Interviewer: The target is protein roadkill from Anisakis simplex.

Target sequence: MLEYMYCGSTVNIENIVESVLALSEKYAIKPLKEFCSNCLASKINTNNLGKTAVIAEFYSLTPLIERCARYLSDNHSSVVGSKGWQELKKHNPGLVIRLLELSK

Starting binder: MFKTPEEAIEYLKSPEVDIASLLQAFFFLRKNGYLNEETKKLLLKKGKKLPDEMYKEFKIIFKFLVEFYN

Modelled complex:
Amino acid sequence: MLEYMYCGSTVNIENIVESVLALSEKYAIKPLKEFCSNCLASKINTNNLGKTAVIAEFYSLTPLIERCARYLSDNHSSVVGSKGWQELKKHNPGLVIRLLELSK
Amino acid sequence: MFKTPEEAIEYLKSPEVDIASLLQAFFFLRKNGYLNEETKKLLLKKGKKLPDEMYKEFKIIFKFLVEFYN
Repeated sequence: MLEYMYCGSTVNIENIVESVLALSEKYAIKPLKEFCSNCLASKINTNNLGKTAVIAEFYSLTPLIERCARYLSDNHSSVVGSKGWQELKKHNPGLVIRLLELSK
Repeated sequence: MFKTPEEAIEYLKSPEVDIASLLQAFFFLRKNGYLNEETKKLLLKKGKKLPDEMYKEFKIIFKFLVEFYN
């Protein structure tokens, strides 16, 4: 798993951060977990919004969920028209509802 | 928890190692602008004292913090 991510230089930052988040949980390093959350928040775009929200929900990163919702509010047409949003609706309908409720 | 860069560097030069303290020293040095060639060498040298599995995990975090988020 890690070898694949490491060897794939074009792999997006979200995969690397997810590995670091898992380690921050394992070793209980709260500042590192917060750092990872802030890094993901700073890089939110239409293409990664769905995956970023899934990561944020899995690790209970409430501030990151709120940043995802703000991005959705600021970029509504682009986001809801995207393929990533359709995939999120299909696989994570509860998270979609949560994001829509927060984005207002 | 480290309060000064000097404390973190002193820890890195000390004989004992644990991954939590190492990661805290690393993050503190990075946050305060003390992540340079000398401190990177100290961090890696300290990390090599960890069990092999933990050192592999440390290197993942090291790569992330050094290569993607200076």

All structures and binding effects here are model predictions, and experiments might show something different.

The first step is F64Y, in the binder's fourth helix, where phenylalanine touches target I16, V17, V20, F35 and C36. What happens?

Designer: Predicted binding is reduced. Tyrosine keeps those contacts except C36, but its hydroxyl probably suits this greasy patch poorly.

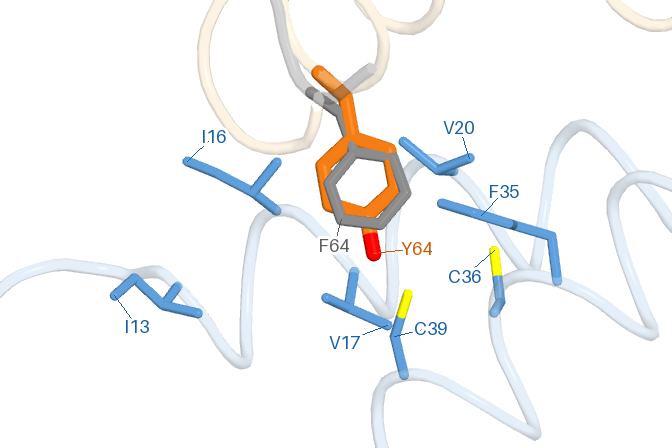
Binder F64Y near target I16, V20 and F35, with the old side chain gray, the new one orange and target residues blue. Throughout, dashed lines are the polar contacts of just the one model drawn; the discussion ignores those that don't recur across predictions.

Interviewer: Binder E57 lies against target L23 and Y27, forming a salt bridge with K26 and a hydrogen bond to Y27. What about E57I?

Designer: The design is far less likely to bind, by the model, and has no reliable placement. Isoleucine can make neither polar interaction, which may explain the loss.

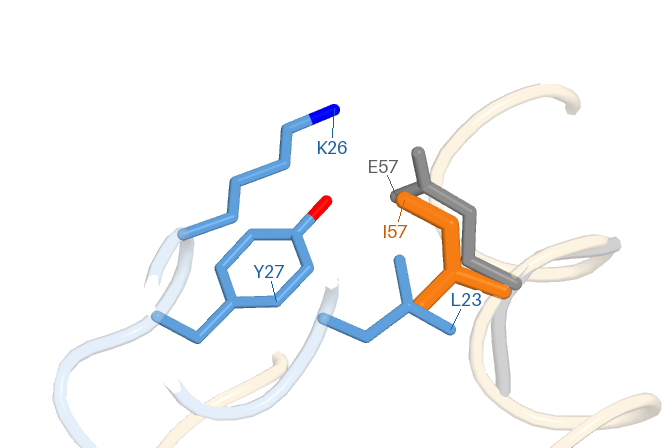
E57I laid onto the earlier pose, beside target L23, K26 and Y27.

Interviewer: And I61L, where the binder's isoleucine meets target L23 and L32?

Designer: Predicted binding is reduced. Leucine keeps target L23 but trades L32 for V20. Both side chains are hydrophobic, so branching seems to matter.

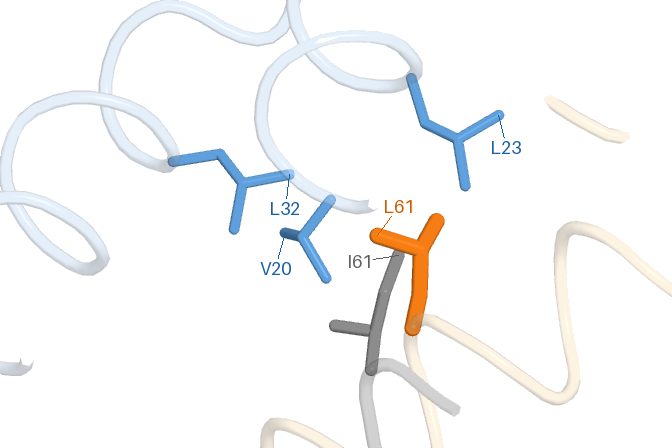
I61L with target V20, L23 and L32.

Interviewer: Binder M54 only grazes target Y27. How does M54W fare?

Designer: It sharply reduces predicted binding. No dependable complex emerges, perhaps because tryptophan is too bulky here.

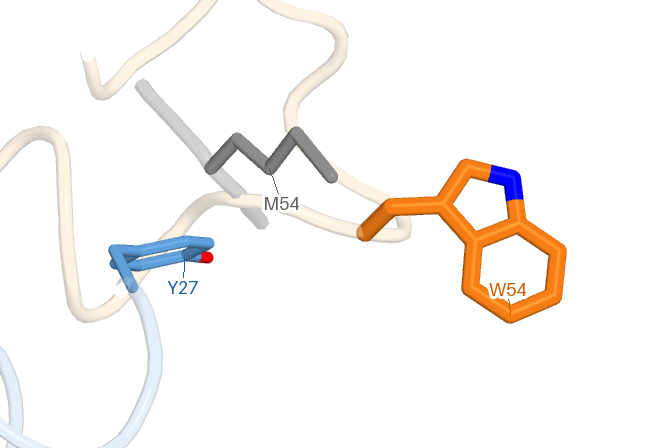
M54W superimposed on the earlier pose, near target Y27.

Interviewer: What if that same lightly touching methionine becomes glutamate, M54E?

Designer: Predicted binding is about unchanged. Glutamate also brushes target Y27, so methionine appears dispensable in this design, though it stays.

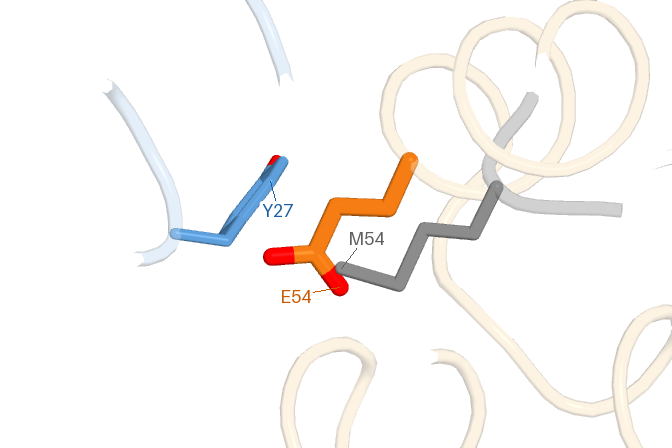
M54E beside target Y27.

Interviewer: Binder Y69, in a loop, rests on target F35. What does Y69Q do?

Designer: The model finds it about as likely to bind. Glutamine has no lasting target contact, but binder F68 picks up target F35 and C39, possibly compensating.

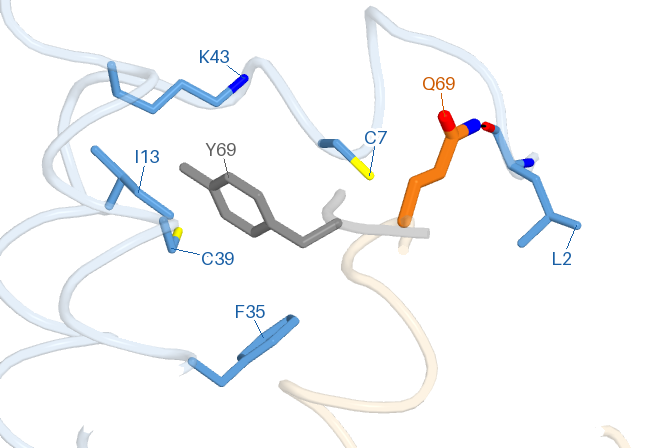
Y69Q with target I13, F35 and C39.

Interviewer: Back in the fourth helix, binder I60 leans on target L23. What about I60S?

Designer: Predicted binding is greatly reduced, and the binder's placement becomes uncertain. Small, polar serine probably cannot cover that leucine as isoleucine does.

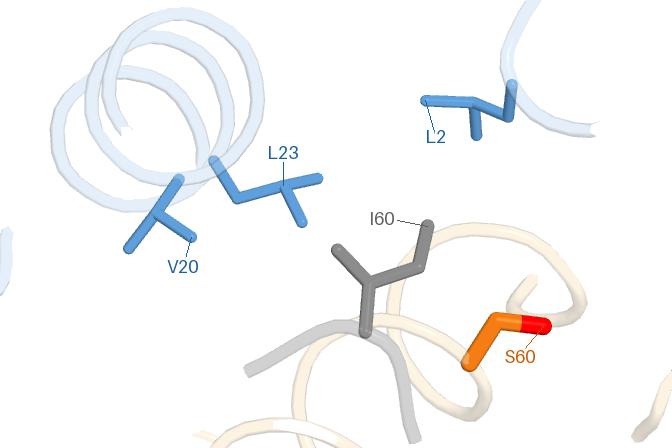
I60S laid onto the earlier pose, with target L2, V20 and L23.

Interviewer: Y69P again replaces the binder ring that meets target F35. How does proline do?

Designer: It leaves predicted binding essentially unchanged. Proline holds no steady contact with the target, suggesting that the tyrosine contributes little.

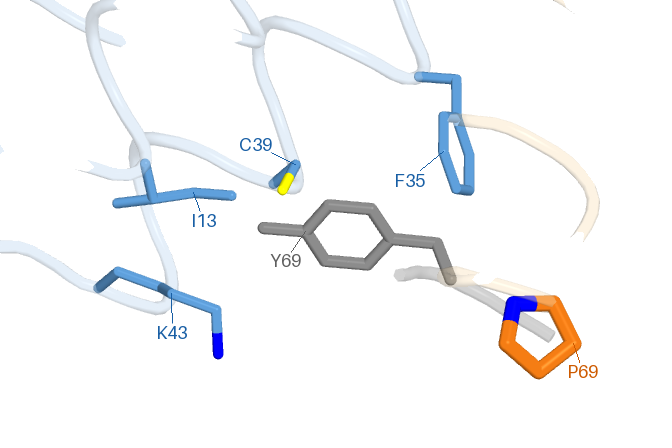
Y69P near target F35, C39 and K43.

Interviewer: In the second helix, binder F27 touches target P31 and F35. What follows from F27Y?

Designer: Binding is about equally likely, by the model. Tyrosine keeps P31 and loses F35, so that contact seems expendable. The starting design remains the current lead.

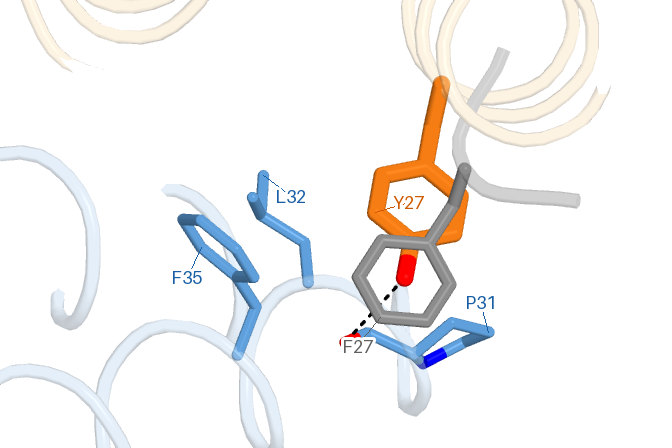
F27Y with target P31, L32 and F35.

Interviewer: F64K replaces the binder ring nestled among target I16, V17, V20, F35 and C36. The result?

Designer: Predicted binding is much reduced, with no convincing bound arrangement. Burying a charge among those nonpolar residues is probably costly.

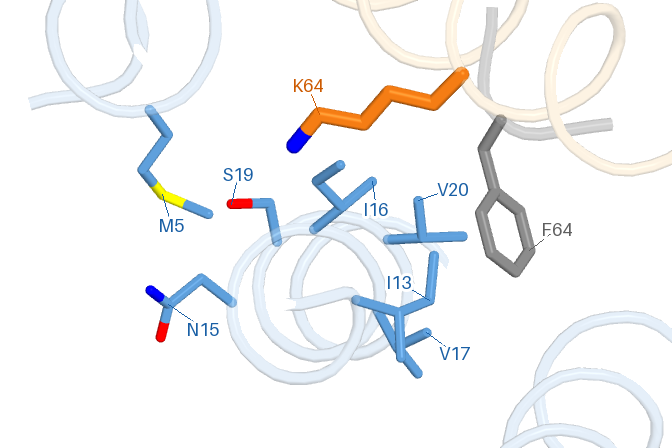
F64K superimposed on the earlier pose, near target I16, V17 and V20.

Interviewer: Binder Q24, in the second helix, just brushes target I29. What does Q24D do?

Designer: Predicted binding is improved, and this becomes the current lead. Aspartate makes no persistent target contact, while binder F68 gains target F35. The effect may be indirect, as the local contacts don't explain it.

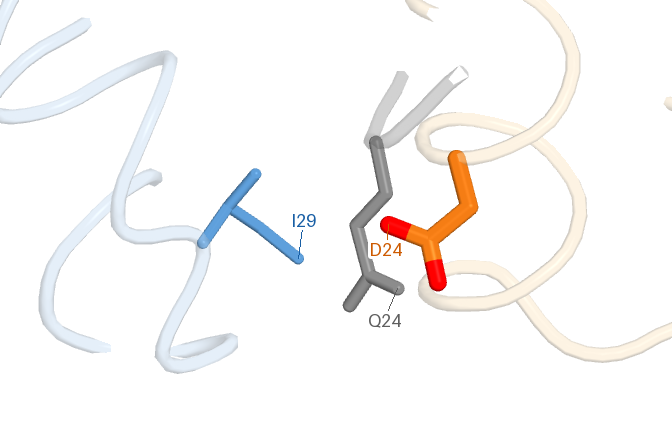
Q24D beside target I29.

Interviewer: In this lead, binder M54 rests against target Y27. How about M54K?

Designer: The model makes it far less likely to bind and cannot place it reliably. Since glutamate is tolerated in the starting design, positive charge may be the trouble, perhaps through repulsion from target K26.

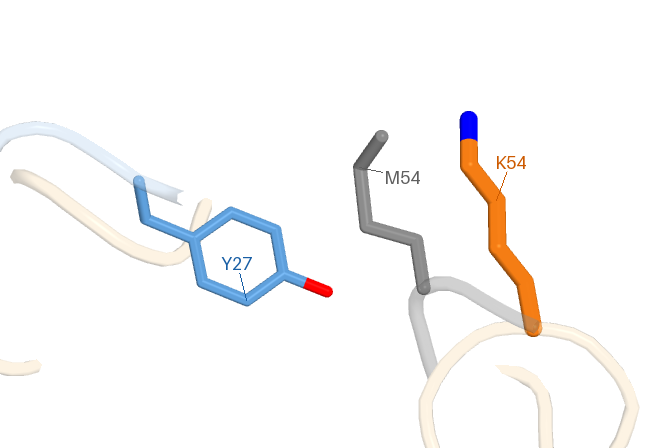
M54K beside target Y27.

Interviewer: With Q24D present, binder F64 touches target I16, V17, V20 and F35. What does F64Y do here?

Designer: Predicted binding is strongly reduced. Tyrosine keeps those neighbors and adds C36. Binder L23 gains target Y27 and binder F27 gains target I29, while binder M54 loses target Y27. The added contacts apparently cannot pay for a hydroxyl in nonpolar surroundings.

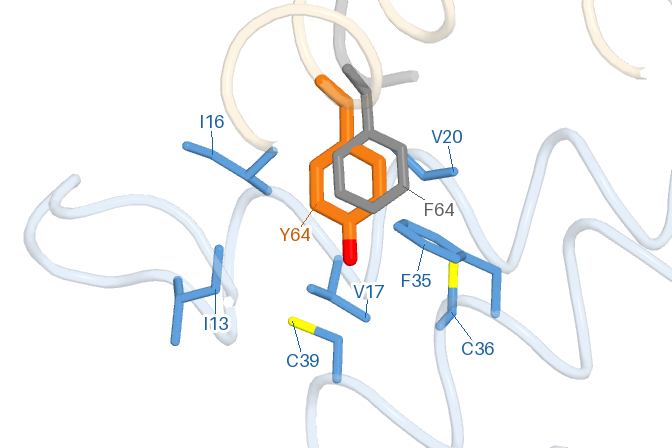
F64Y among target I16, V17, V20, F35 and C36.

Interviewer: And I61L on this lead, where isoleucine still contacts target L23 and L32?

Designer: It is less likely to bind, by the model. Leucine retains only target L23, and binder M54 loses target Y27. Both steps with this replacement give up target L32, suggesting that reaching it matters.

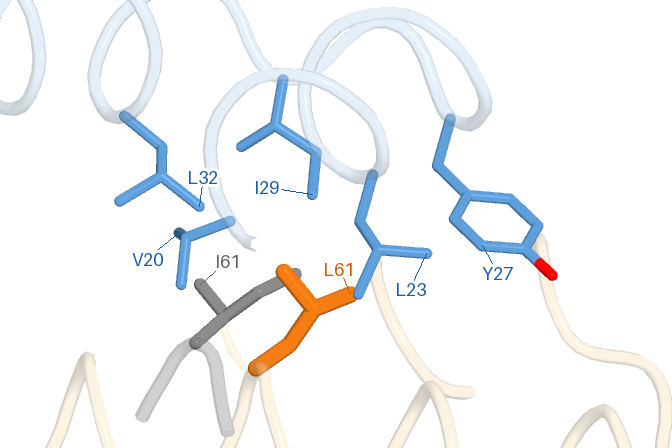
I61L with target L23, Y27 and L32.

Interviewer: The binder's own L23, in the second helix, sits against target I29. What about L23I?

Designer: This improves predicted binding, so it joins Q24D in the current lead. Isoleucine still meets target I29, and binder F27 gains target F35. The different branching may seat this helix better.

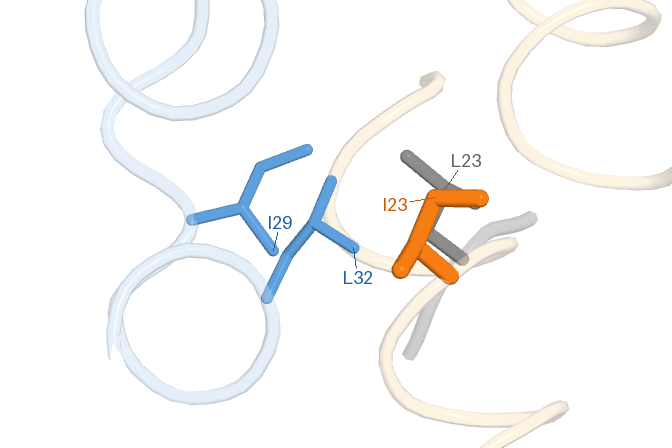
Binder L23I near target I29 and L32.

Interviewer: Binder L65, in the fourth helix, contacts target L32 and F35. How does L65V fare?

Designer: Predicted binding is reduced. Valine only skims target L32, probably being too short. Binder I23 gains target Y27, but binder F27 loses target P31 and F35, and binder M54 loses target Y27. Leucine stays.

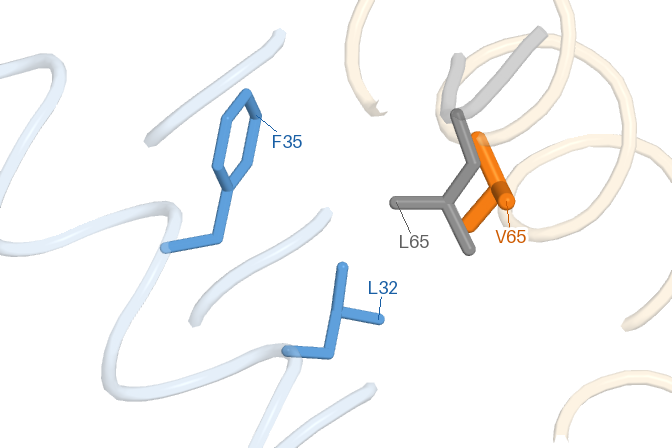
L65V with target L32 and F35.

Interviewer: Which design comes out best overall?

Designer: The one carrying Q24D and L23I. It has a confidently predicted interface and is far more likely to bind than the start, by the model.

Final binder: MFKTPEEAIEYLKSPEVDIASLIDAFFFLRKNGYLNEETKKLLLKKGKKLPDEMYKEFKIIFKFLVEFYN

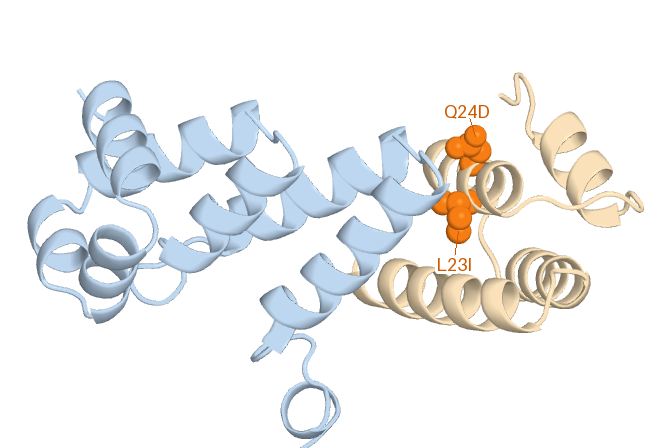
The whole final complex, with the target pale blue, the binder pale orange, and the L23I and Q24D side chains as orange spheres.

Interviewer: What does this target want from a binder?

Designer: The predictions favor a closely fitted hydrophobic face on the binder's fourth helix. That means phenylalanine at 64 for the patch around target I16, V20 and F35, isoleucine at 60 for target L23, isoleucine at 61 to reach target L32, and leucine at 65 for target L32 and F35. Beside that face, they favor glutamate at 57, pairing with target K26 and Y27.

On the binder's second helix, they prefer isoleucine at 23 against target I29 and aspartate at 24, whose role is unclear. Binder position 27 accepts phenylalanine or tyrosine, and 69 tolerates losing its ring.

They disfavor a hydroxyl or positive charge at binder position 64, serine at 60, leucine at 61, a shorter side chain at 65, tryptophan or lysine at 54, and a nonpolar replacement for the glutamate at 57.